Engineer: The target is a phage head-tail adaptor: MPGEITLIEQINDTETEETTIFCEVDSITQSEFEAAGQKDIKPSYKFTVWSFEYNDQTEVEYCGQRLTIYRTYQRPNEERIELYAEKRLGRR

The starting binder is an antibody Fv: VH: QVQLVQSGAEVKKPGASVKVSCKAFGYTFTTYTIHWVRQAPGQGLEWVGWINPYKGKSNYAQKFQGRVTMTRDTSISTAYMELSRLRSDDTAVYYCARRTRSIGGFGIWGQGTMVTVSS VL: DIQMTQSPSSVSASVGDRVTIACRASESISFYLNWYQQRPGKAPQLLIYAADRLHSGVPSRFSGSGSGTDFTLTINSLQPEDFATYYCQQEESLPFTFGGGTKLEIK

The predicted pose of the binder on its target:
């Protein structure tokens, strides 16, 4: 489904650059683990964006949530790239 | 202030090449792609292709494949478009344009470079 | 390639008029439709993105609507500076394509 994400680029130690773009959003449900009540479904998303919009950023904001891009995938000859992101847990 | 400033008008003969420059001001050049769009006199707009200044990668509309080359020099925040084997129907104003910082579209345009191809 | 068809190709109107301009895509482009204004001798300027969202600094007399294949730009209460050519452009697929333009002239 259509959505908006903000790609976050670290320019130097104190500066970031943000770019908000349209994309396709797919929610990727991870399996729940039956464990001593401590395991939760970690939010995971696939964002499909124009390859020209993506500059190897590792951070993205979606619907008020800060996410970490942990995988990218682009088929040969495709103009779009898939960004796989999960909720940032316990990071600064 | 964010702006794109292009090189001056060019007059060329058929068969020659032209290289148009597009210098960026007021933002981090490598953050945004540069797209090139042309407009023949009295006509509409035609997309030529893009270059990503961060990666140096480019992509061209099929119509221009084999005749256009887009490059950049990040040390001077400048993108280039070179069109070879010019024909009279390449006569147009050539614009560079940047994607918006916000959502969608081309929010920043250069002033345009007139390229005239005549015998 | 996605063909973008604009109508009318030209329209004459007076200051204060309401004008609508239509844009049709040859296949669905969802809401990935932008509108530009081009004044004579100037570069295009973004008016509307995502079919109905106003670009920063654009007067509220401009509005966009539509989705899928049929889109409309509306200008309420025309001002002297609005006499220009208007282009739609799709960004659902590459190559990006523009409509043929609509020239808005003073009556």
């Amino acid at each position: 489904m259509p959505g908006e994400i903000t790609l976050i680029e670290q320019i130097n130690d104190t500066e970031t650059e943000e770019t908000t773009i349209f994309c396709e959003v797919d929610s990727i449900t991870q399996s729940e683990f039956e464990a001593a009540g401590q395991k939760d479904i970690k939010p995971s998303y696939k964002f499909t964006v124009w390859s020209f919009e993506y500059n190897d950023q590792t951070e993205v904001e979606y619907c008020g949530q800060r996410l970490t891009i942990y995988r990218t995938y682009q088929r040969p000859n495709e103009e779009r790239i898939e960004l796989y992101a999960e909720k940032r847990l316990g990071r600064r | 202030q964010v702006q794109l400033v292009q090189s001056g008008a060019e007059v060329k003969k058929p068969g020659a090449s032209v290289k148009v420059s597009c210098k960026a001001f007021g933002y981090t050049f490598t953050t945004y792609t540069i797209h090139w769009v042309r407009q023949a006199p009295g006509q509409g707009l035609e997309w030529v292709g893009w270059i990503n200044p961060y990666k140096g990668k480019s992509n061209y509309a099929q119509k221009f494949q084999g005749r256009v080359t887009m490059t950049r020099d990040t040390s001077i925040s400048t993108a280039y478009m070179e069109l070879s084997r010019l024909r009279s129907d390449d006569t147009a104003v050539y614009y560079c344009a940047r994607r918006t910082r916000s959502i969608g579209g081309f929010g920043i345009w250069g002033q345009g470079t007139m390229v005239t191809v005549s015998s | 390639d996605i063909q973008m068809t604009q109508s009318p190709s030209s329209v004459s109107a007076s200051v204060g008029d309401r004008v609508t301009i239509a844009c049709r895509a040859s296949e669905s482009i969802s809401f990935y439709l932008n509108w530009y204004q081009q004044r004579p001798g100037k570069a295009p300027q973004l008016l509307i993105y995502a079919a109905d969202r106003l670009h920063s600094g654009v007067p509220s007399r401009f509005s966009g609507s539509g989705s899928g294949t049929d889109f409309t730009l509306t200008i309420n209460s025309l001002q002297p500076e609005d006499f220009a050519t208007y282009y739609c452009q799709q960004e659902e697929s590459l190559p990006f394509t523009f409509g043929g333009g609509t020239k808005l002239e003073i009556k």

Where do they meet?

Analyst: Numbering sequentially along each chain, both antibody chains surround target Phe52. The heavy chain also reaches target Glu17, Thr20, Glu53, Asn55 and Asp56, while the light chain covers target Phe22, Trp50, Glu79 and Arg80. All structures and effects here come from comparing predicted interfaces, not from measurement.

Engineer: What does heavy-chain tyrosine 32 to glutamine do? The tyrosine hydrogen-bonds to target Glu17 from CDR-H1.

Analyst: The predicted effect is neutral. Glutamine loses that bond and only grazes target Thr19, so the bond appears dispensable.

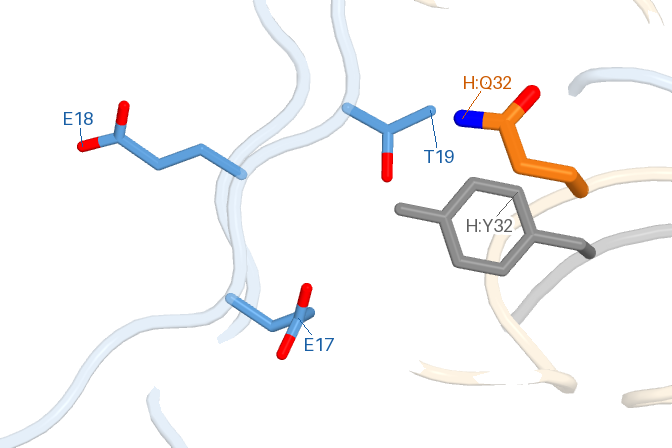
Heavy-chain tyrosine 32 to glutamine near target Glu17 and Thr19, with the old side chain gray, the new one orange and the target blue. Dashes in these pictures mark polar contacts in a single prediction; the text goes by what most predictions agree on, which may be fewer bonds.

Engineer: Next door, heavy-chain Thr33 rests against target Phe52. What about threonine 33 to alanine?

Analyst: The calculation favors it, and this variant becomes the parent sequence. Alanine keeps the contact, while heavy-chain Ser102 and light-chain Glu91 gain backbone hydrogen bonds to target Thr20 and Arg80, respectively. Some contacts with target Phe22 go, but the smaller residue may let the loops settle better.

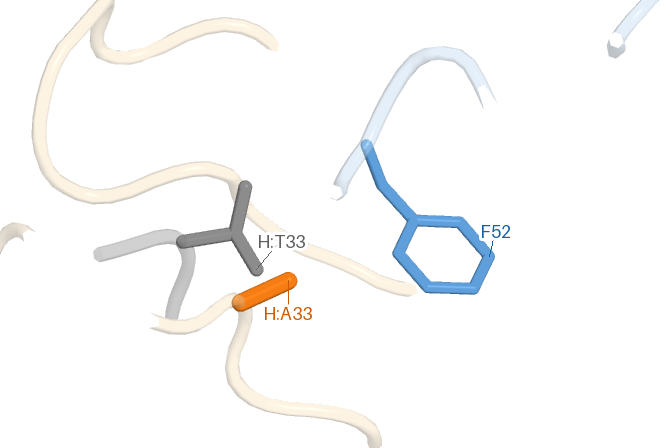
Heavy-chain threonine 33 to alanine beside target Phe52.

Engineer: In CDR-H3, heavy-chain Arg99 touches target Phe52 and forms a salt bridge with target Glu53. How does arginine 99 to proline fare?

Analyst: It is disfavored. The bridge disappears, and target Phe52 loses contact with heavy-chain positions 33, 35 and 99. Both the missing charge and proline's rigid backbone could contribute.

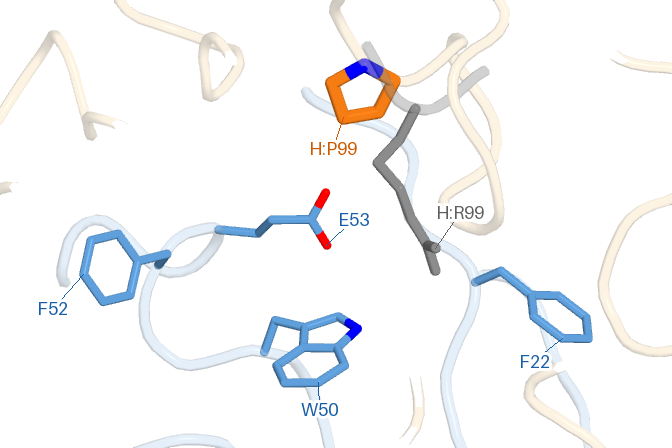
Heavy-chain arginine 99 to proline near target Phe52 and Glu53.

Engineer: And light-chain leucine 94 to lysine? This CDR-L3 leucine lies against target Trp50 and Glu79.

Analyst: The predicted effect is strongly negative. Lysine forms a salt bridge with target Glu79 but leaves the tryptophan, suggesting that a charge pair cannot replace this hydrophobic contact.

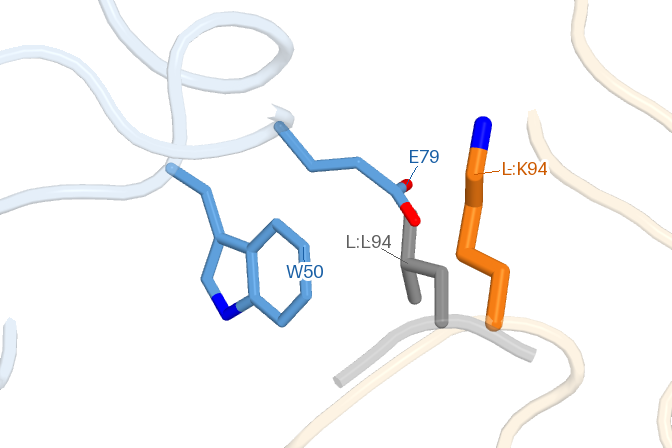
Light-chain leucine 94 to lysine with target Trp50 and Glu79.

Engineer: Heavy-chain Arg101 leans on target Thr20. What happens with arginine 101 to aspartate?

Analyst: The calculation disfavors it. Aspartate hardly reaches the threonine, and its negative charge may be unwelcome near this acidic stretch of the target.

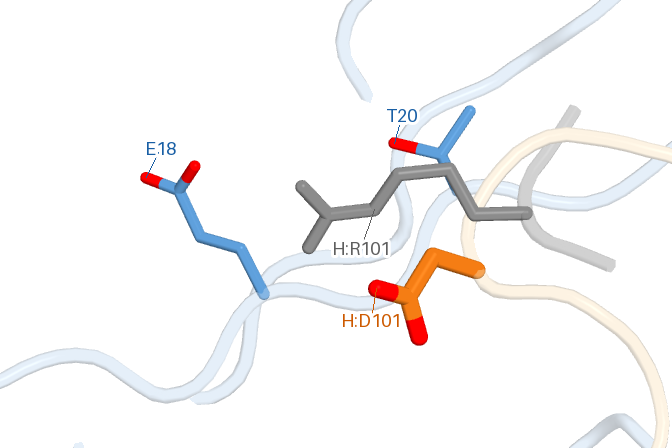
Heavy-chain arginine 101 to aspartate near target Glu18 and Thr20.

Engineer: What about heavy-chain tryptophan 50 to isoleucine, where CDR-H2 meets target Phe52?

Analyst: That is strongly disfavored. Isoleucine still touches the phenylalanine, but heavy-chain Ala33 and Arg99 no longer do. The broad indole ring probably shapes the pocket in a way a smaller, branched residue cannot.

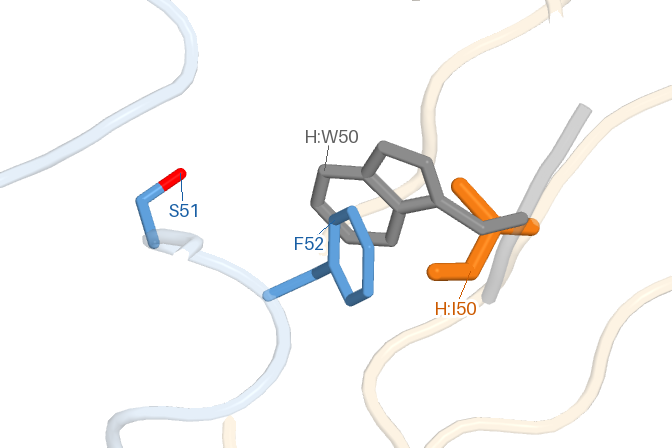
Heavy-chain tryptophan 50 to isoleucine beside target Ser51 and Phe52.

Engineer: Light-chain Glu91 hydrogen-bonds through its backbone to target Arg80. How about glutamate 91 to valine?

Analyst: The prediction is strongly negative. Valine only brushes target Trp50 and Arg80, the bond is lost, and heavy-chain contacts rearrange. Since the bond uses the backbone, the side chain may matter by positioning the loop.

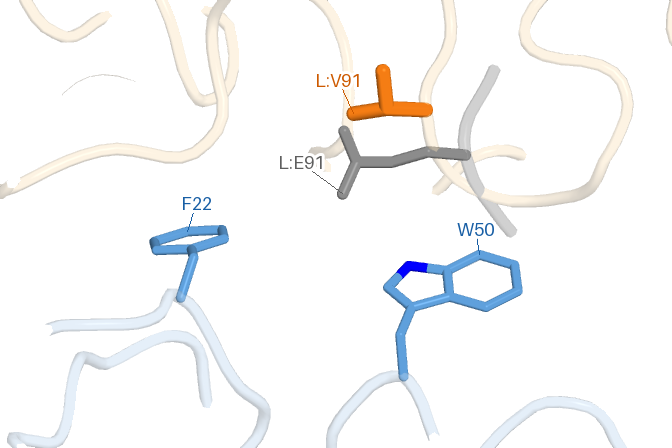
Light-chain glutamate 91 to valine near target Phe22 and Trp50.

Engineer: And light-chain glutamate 91 to arginine, starting from that same backbone bond?

Analyst: This variant is disfavored, though less severely. Arginine forms a salt bridge with target Glu53, while heavy-chain Arg99 comes away from target Phe52. The new pairing may disturb the pocket.

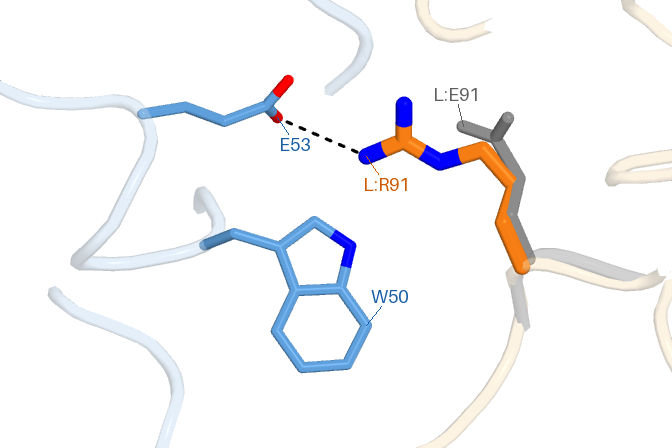
Light-chain glutamate 91 to arginine near target Trp50 and Glu53, with the parent binder overlaid on the new pose.

Engineer: Heavy-chain Asn52 hydrogen-bonds to target Asn55 and the backbone of target Phe52. What does asparagine 52 to isoleucine do?

Analyst: Its predicted effect is negative. Isoleucine touches the phenylalanine, but its side chain can make neither bond, which likely explains the cost.

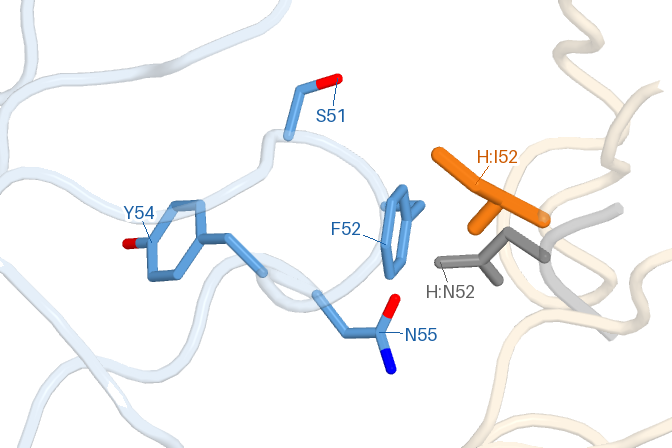
Heavy-chain asparagine 52 to isoleucine with target Phe52 and Asn55.

Engineer: In the parent sequence, heavy-chain Thr31 sits against target Glu17 and Thr19. What about threonine 31 to serine?

Analyst: The prediction is essentially unchanged. Serine skims those residues and target Glu9 and Asn55, so threonine's methyl group seems to add little.

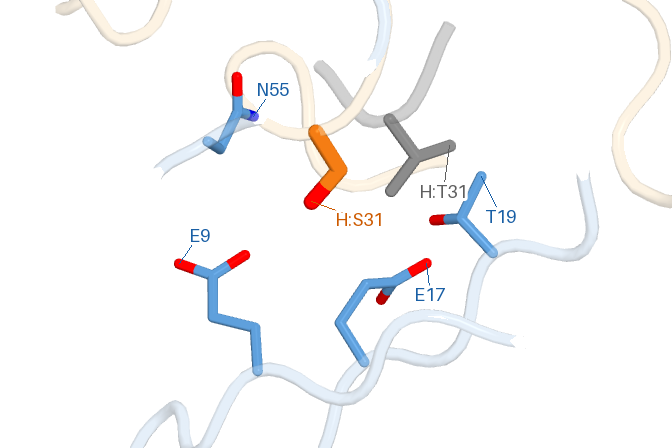
Heavy-chain threonine 31 to serine among target Glu9, Glu17, Thr19 and Asn55.

Engineer: And heavy-chain threonine 31 to histidine, at those same two contacts?

Analyst: The calculation disfavors it. Histidine hydrogen-bonds to both, but heavy-chain Thr28 loses its bond to target Glu17. The bulkier ring may make its bonds at a neighbor's expense.

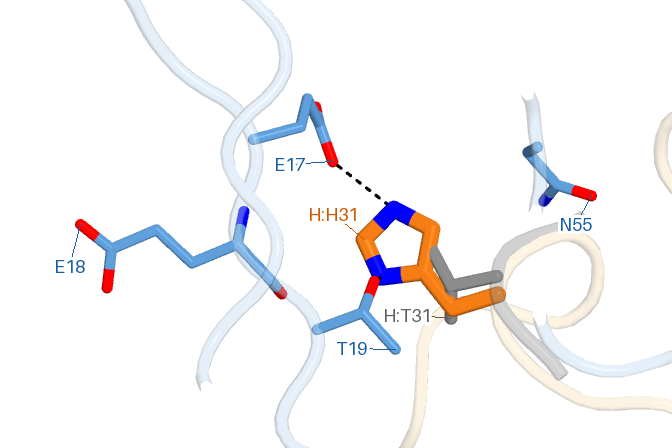
Heavy-chain threonine 31 to histidine near target Glu17 and Thr19.

Engineer: Heavy-chain Ile103 now only grazes target Phe22. How does isoleucine 103 to serine compare?

Analyst: The predicted effect is positive, and the mutation joins the parent sequence. Serine touches the ring just as lightly, so contacts do not explain the gain. A small polar residue may simply suit this loop position better.

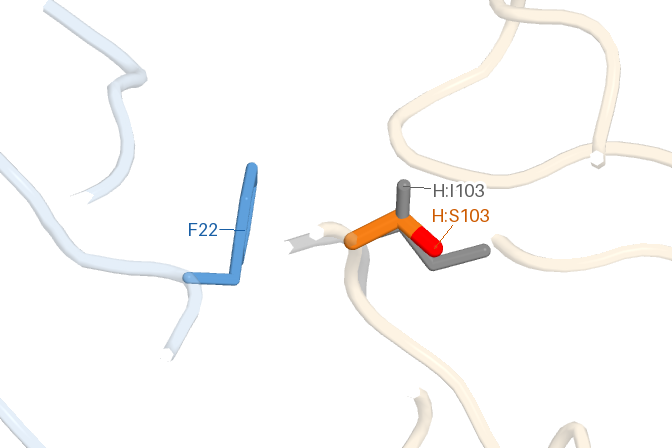
Heavy-chain isoleucine 103 to serine beside target Phe22.

Engineer: From that faint contact, what does heavy-chain serine 103 to leucine do?

Analyst: It is disfavored. Leucine presses against target Glu4 and Phe22, but hydrogen bonds from heavy-chain Tyr32 to target Thr20 and from light-chain Glu91 to target Arg80 disappear. Bulk here may displace the surrounding loops.

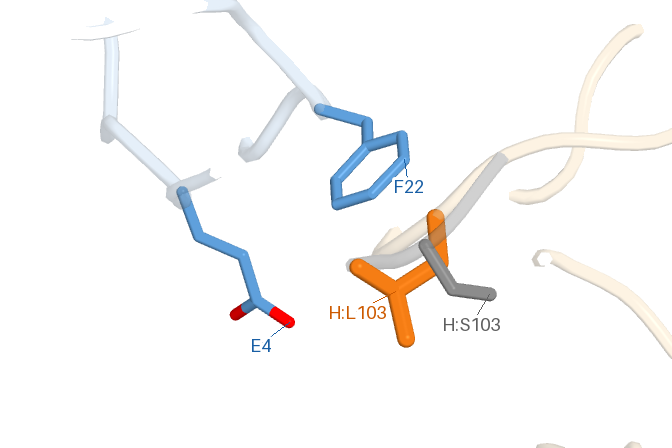
Heavy-chain serine 103 to leucine with target Glu4 and Phe22.

Engineer: What about light-chain glutamate 91 to leucine? The parent sequence still has its backbone bond to target Arg80.

Analyst: The calculation strongly disfavors it. Leucine lies against target Trp50 but loses the bond. All three replacements lose it, and the two hydrophobic ones fare worst, suggesting a polar site suited to glutamate.

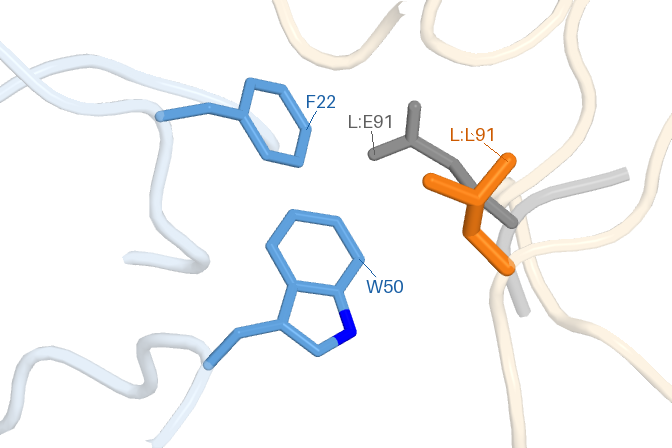
Light-chain glutamate 91 to leucine near target Phe22 and Trp50.

Engineer: Heavy-chain Ser102 now has only faint contact with target Glu4 and Thr20. How does serine 102 to glycine fare?

Analyst: It is favored and carried into the parent sequence. Glycine makes a backbone-to-backbone hydrogen bond with target Thr20, and heavy-chain Arg101 also bonds to that residue. Glycine's flexibility probably helps CDR-H3 align with the target strand.

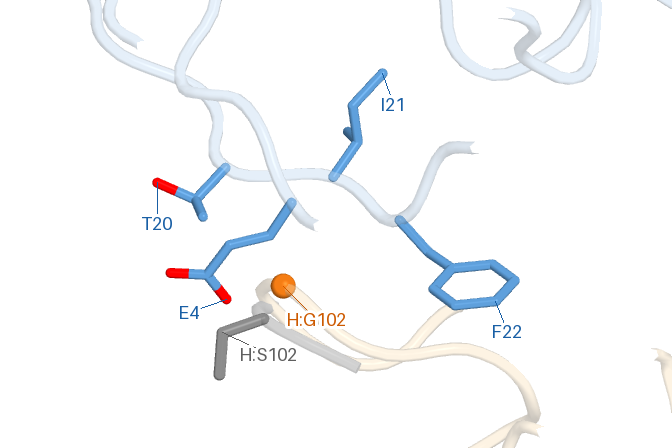
Heavy-chain serine 102 to glycine near target Glu4, Thr20 and Phe22.

Engineer: With heavy-chain Arg101 bonded to target Thr20, what does arginine 101 to alanine do?

Analyst: The predicted effect is neutral, so arginine stays. Alanine scarcely reaches the threonine, which suggests that aspartate's earlier penalty reflects its own charge more than the loss of arginine.

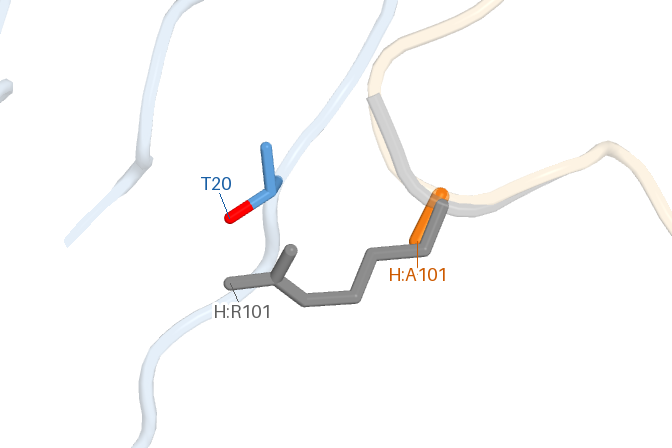
Heavy-chain arginine 101 to alanine beside target Thr20.

Engineer: And light-chain phenylalanine 31 to arginine? That CDR-L1 ring covers target Met1, Pro2, Phe22 and Glu24.

Analyst: The calculation is indifferent, and the parent sequence stands. Arginine finds no stable partner, while light-chain Tyr32 picks up target Pro2, perhaps compensating in part.

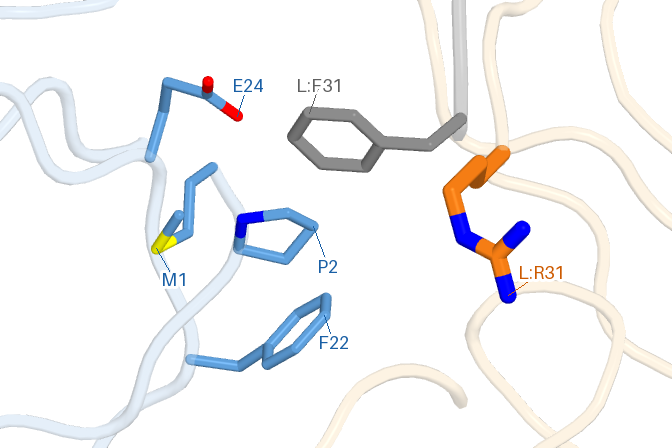
Light-chain phenylalanine 31 to arginine near target Met1, Pro2, Phe22 and Glu24.

Engineer: Which variant ranks highest overall?

Analyst: The one combining three heavy-chain mutations: threonine 33 to alanine, isoleucine 103 to serine and serine 102 to glycine. It is strongly favored over the start, and its interface is confidently predicted. Its sequence is: VH: QVQLVQSGAEVKKPGASVKVSCKAFGYTFTTYAIHWVRQAPGQGLEWVGWINPYKGKSNYAQKFQGRVTMTRDTSISTAYMELSRLRSDDTAVYYCARRTRGSGGFGIWGQGTMVTVSS VL: DIQMTQSPSSVSASVGDRVTIACRASESISFYLNWYQQRPGKAPQLLIYAADRLHSGVPSRFSGSGSGTDFTLTINSLQPEDFATYYCQQEESLPFTFGGGTKLEIK

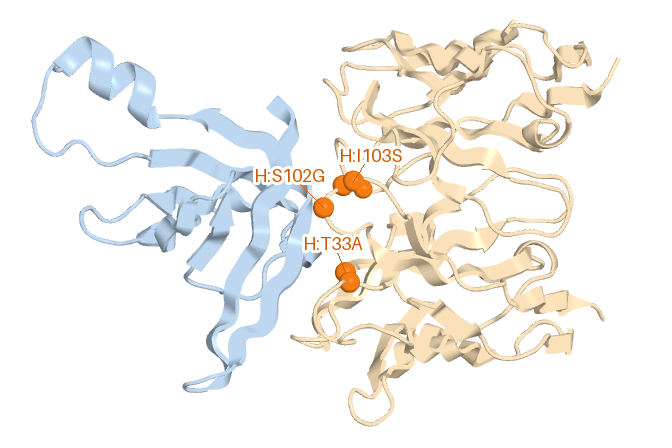
The final complex, with the target pale blue, the binder pale orange and the mutated side chains as orange spheres.

Engineer: So what does this target want from a binder?

Analyst: The predictions favor a pocket around target Phe52 with a broad aromatic at heavy-chain 50, a small residue at heavy-chain 33, and heavy-chain Arg99 paired with target Glu53. Alongside it, they favor the hydrogen-bonding amide of heavy-chain Asn52, hydrophobic light-chain Leu94 against target Trp50, and glutamate at light-chain 91. Near target Thr20, they prefer flexible glycine at heavy-chain 102 and small, polar serine at 103.

Light-chain 31 tolerates arginine, and heavy-chain 101 tolerates alanine. The predictions argue against bulk at heavy-chain 31 and 103, negative charge at heavy-chain 101, hydrophobic residues at light-chain 91, and new salt bridges that sacrifice packing around target Trp50 and Phe52.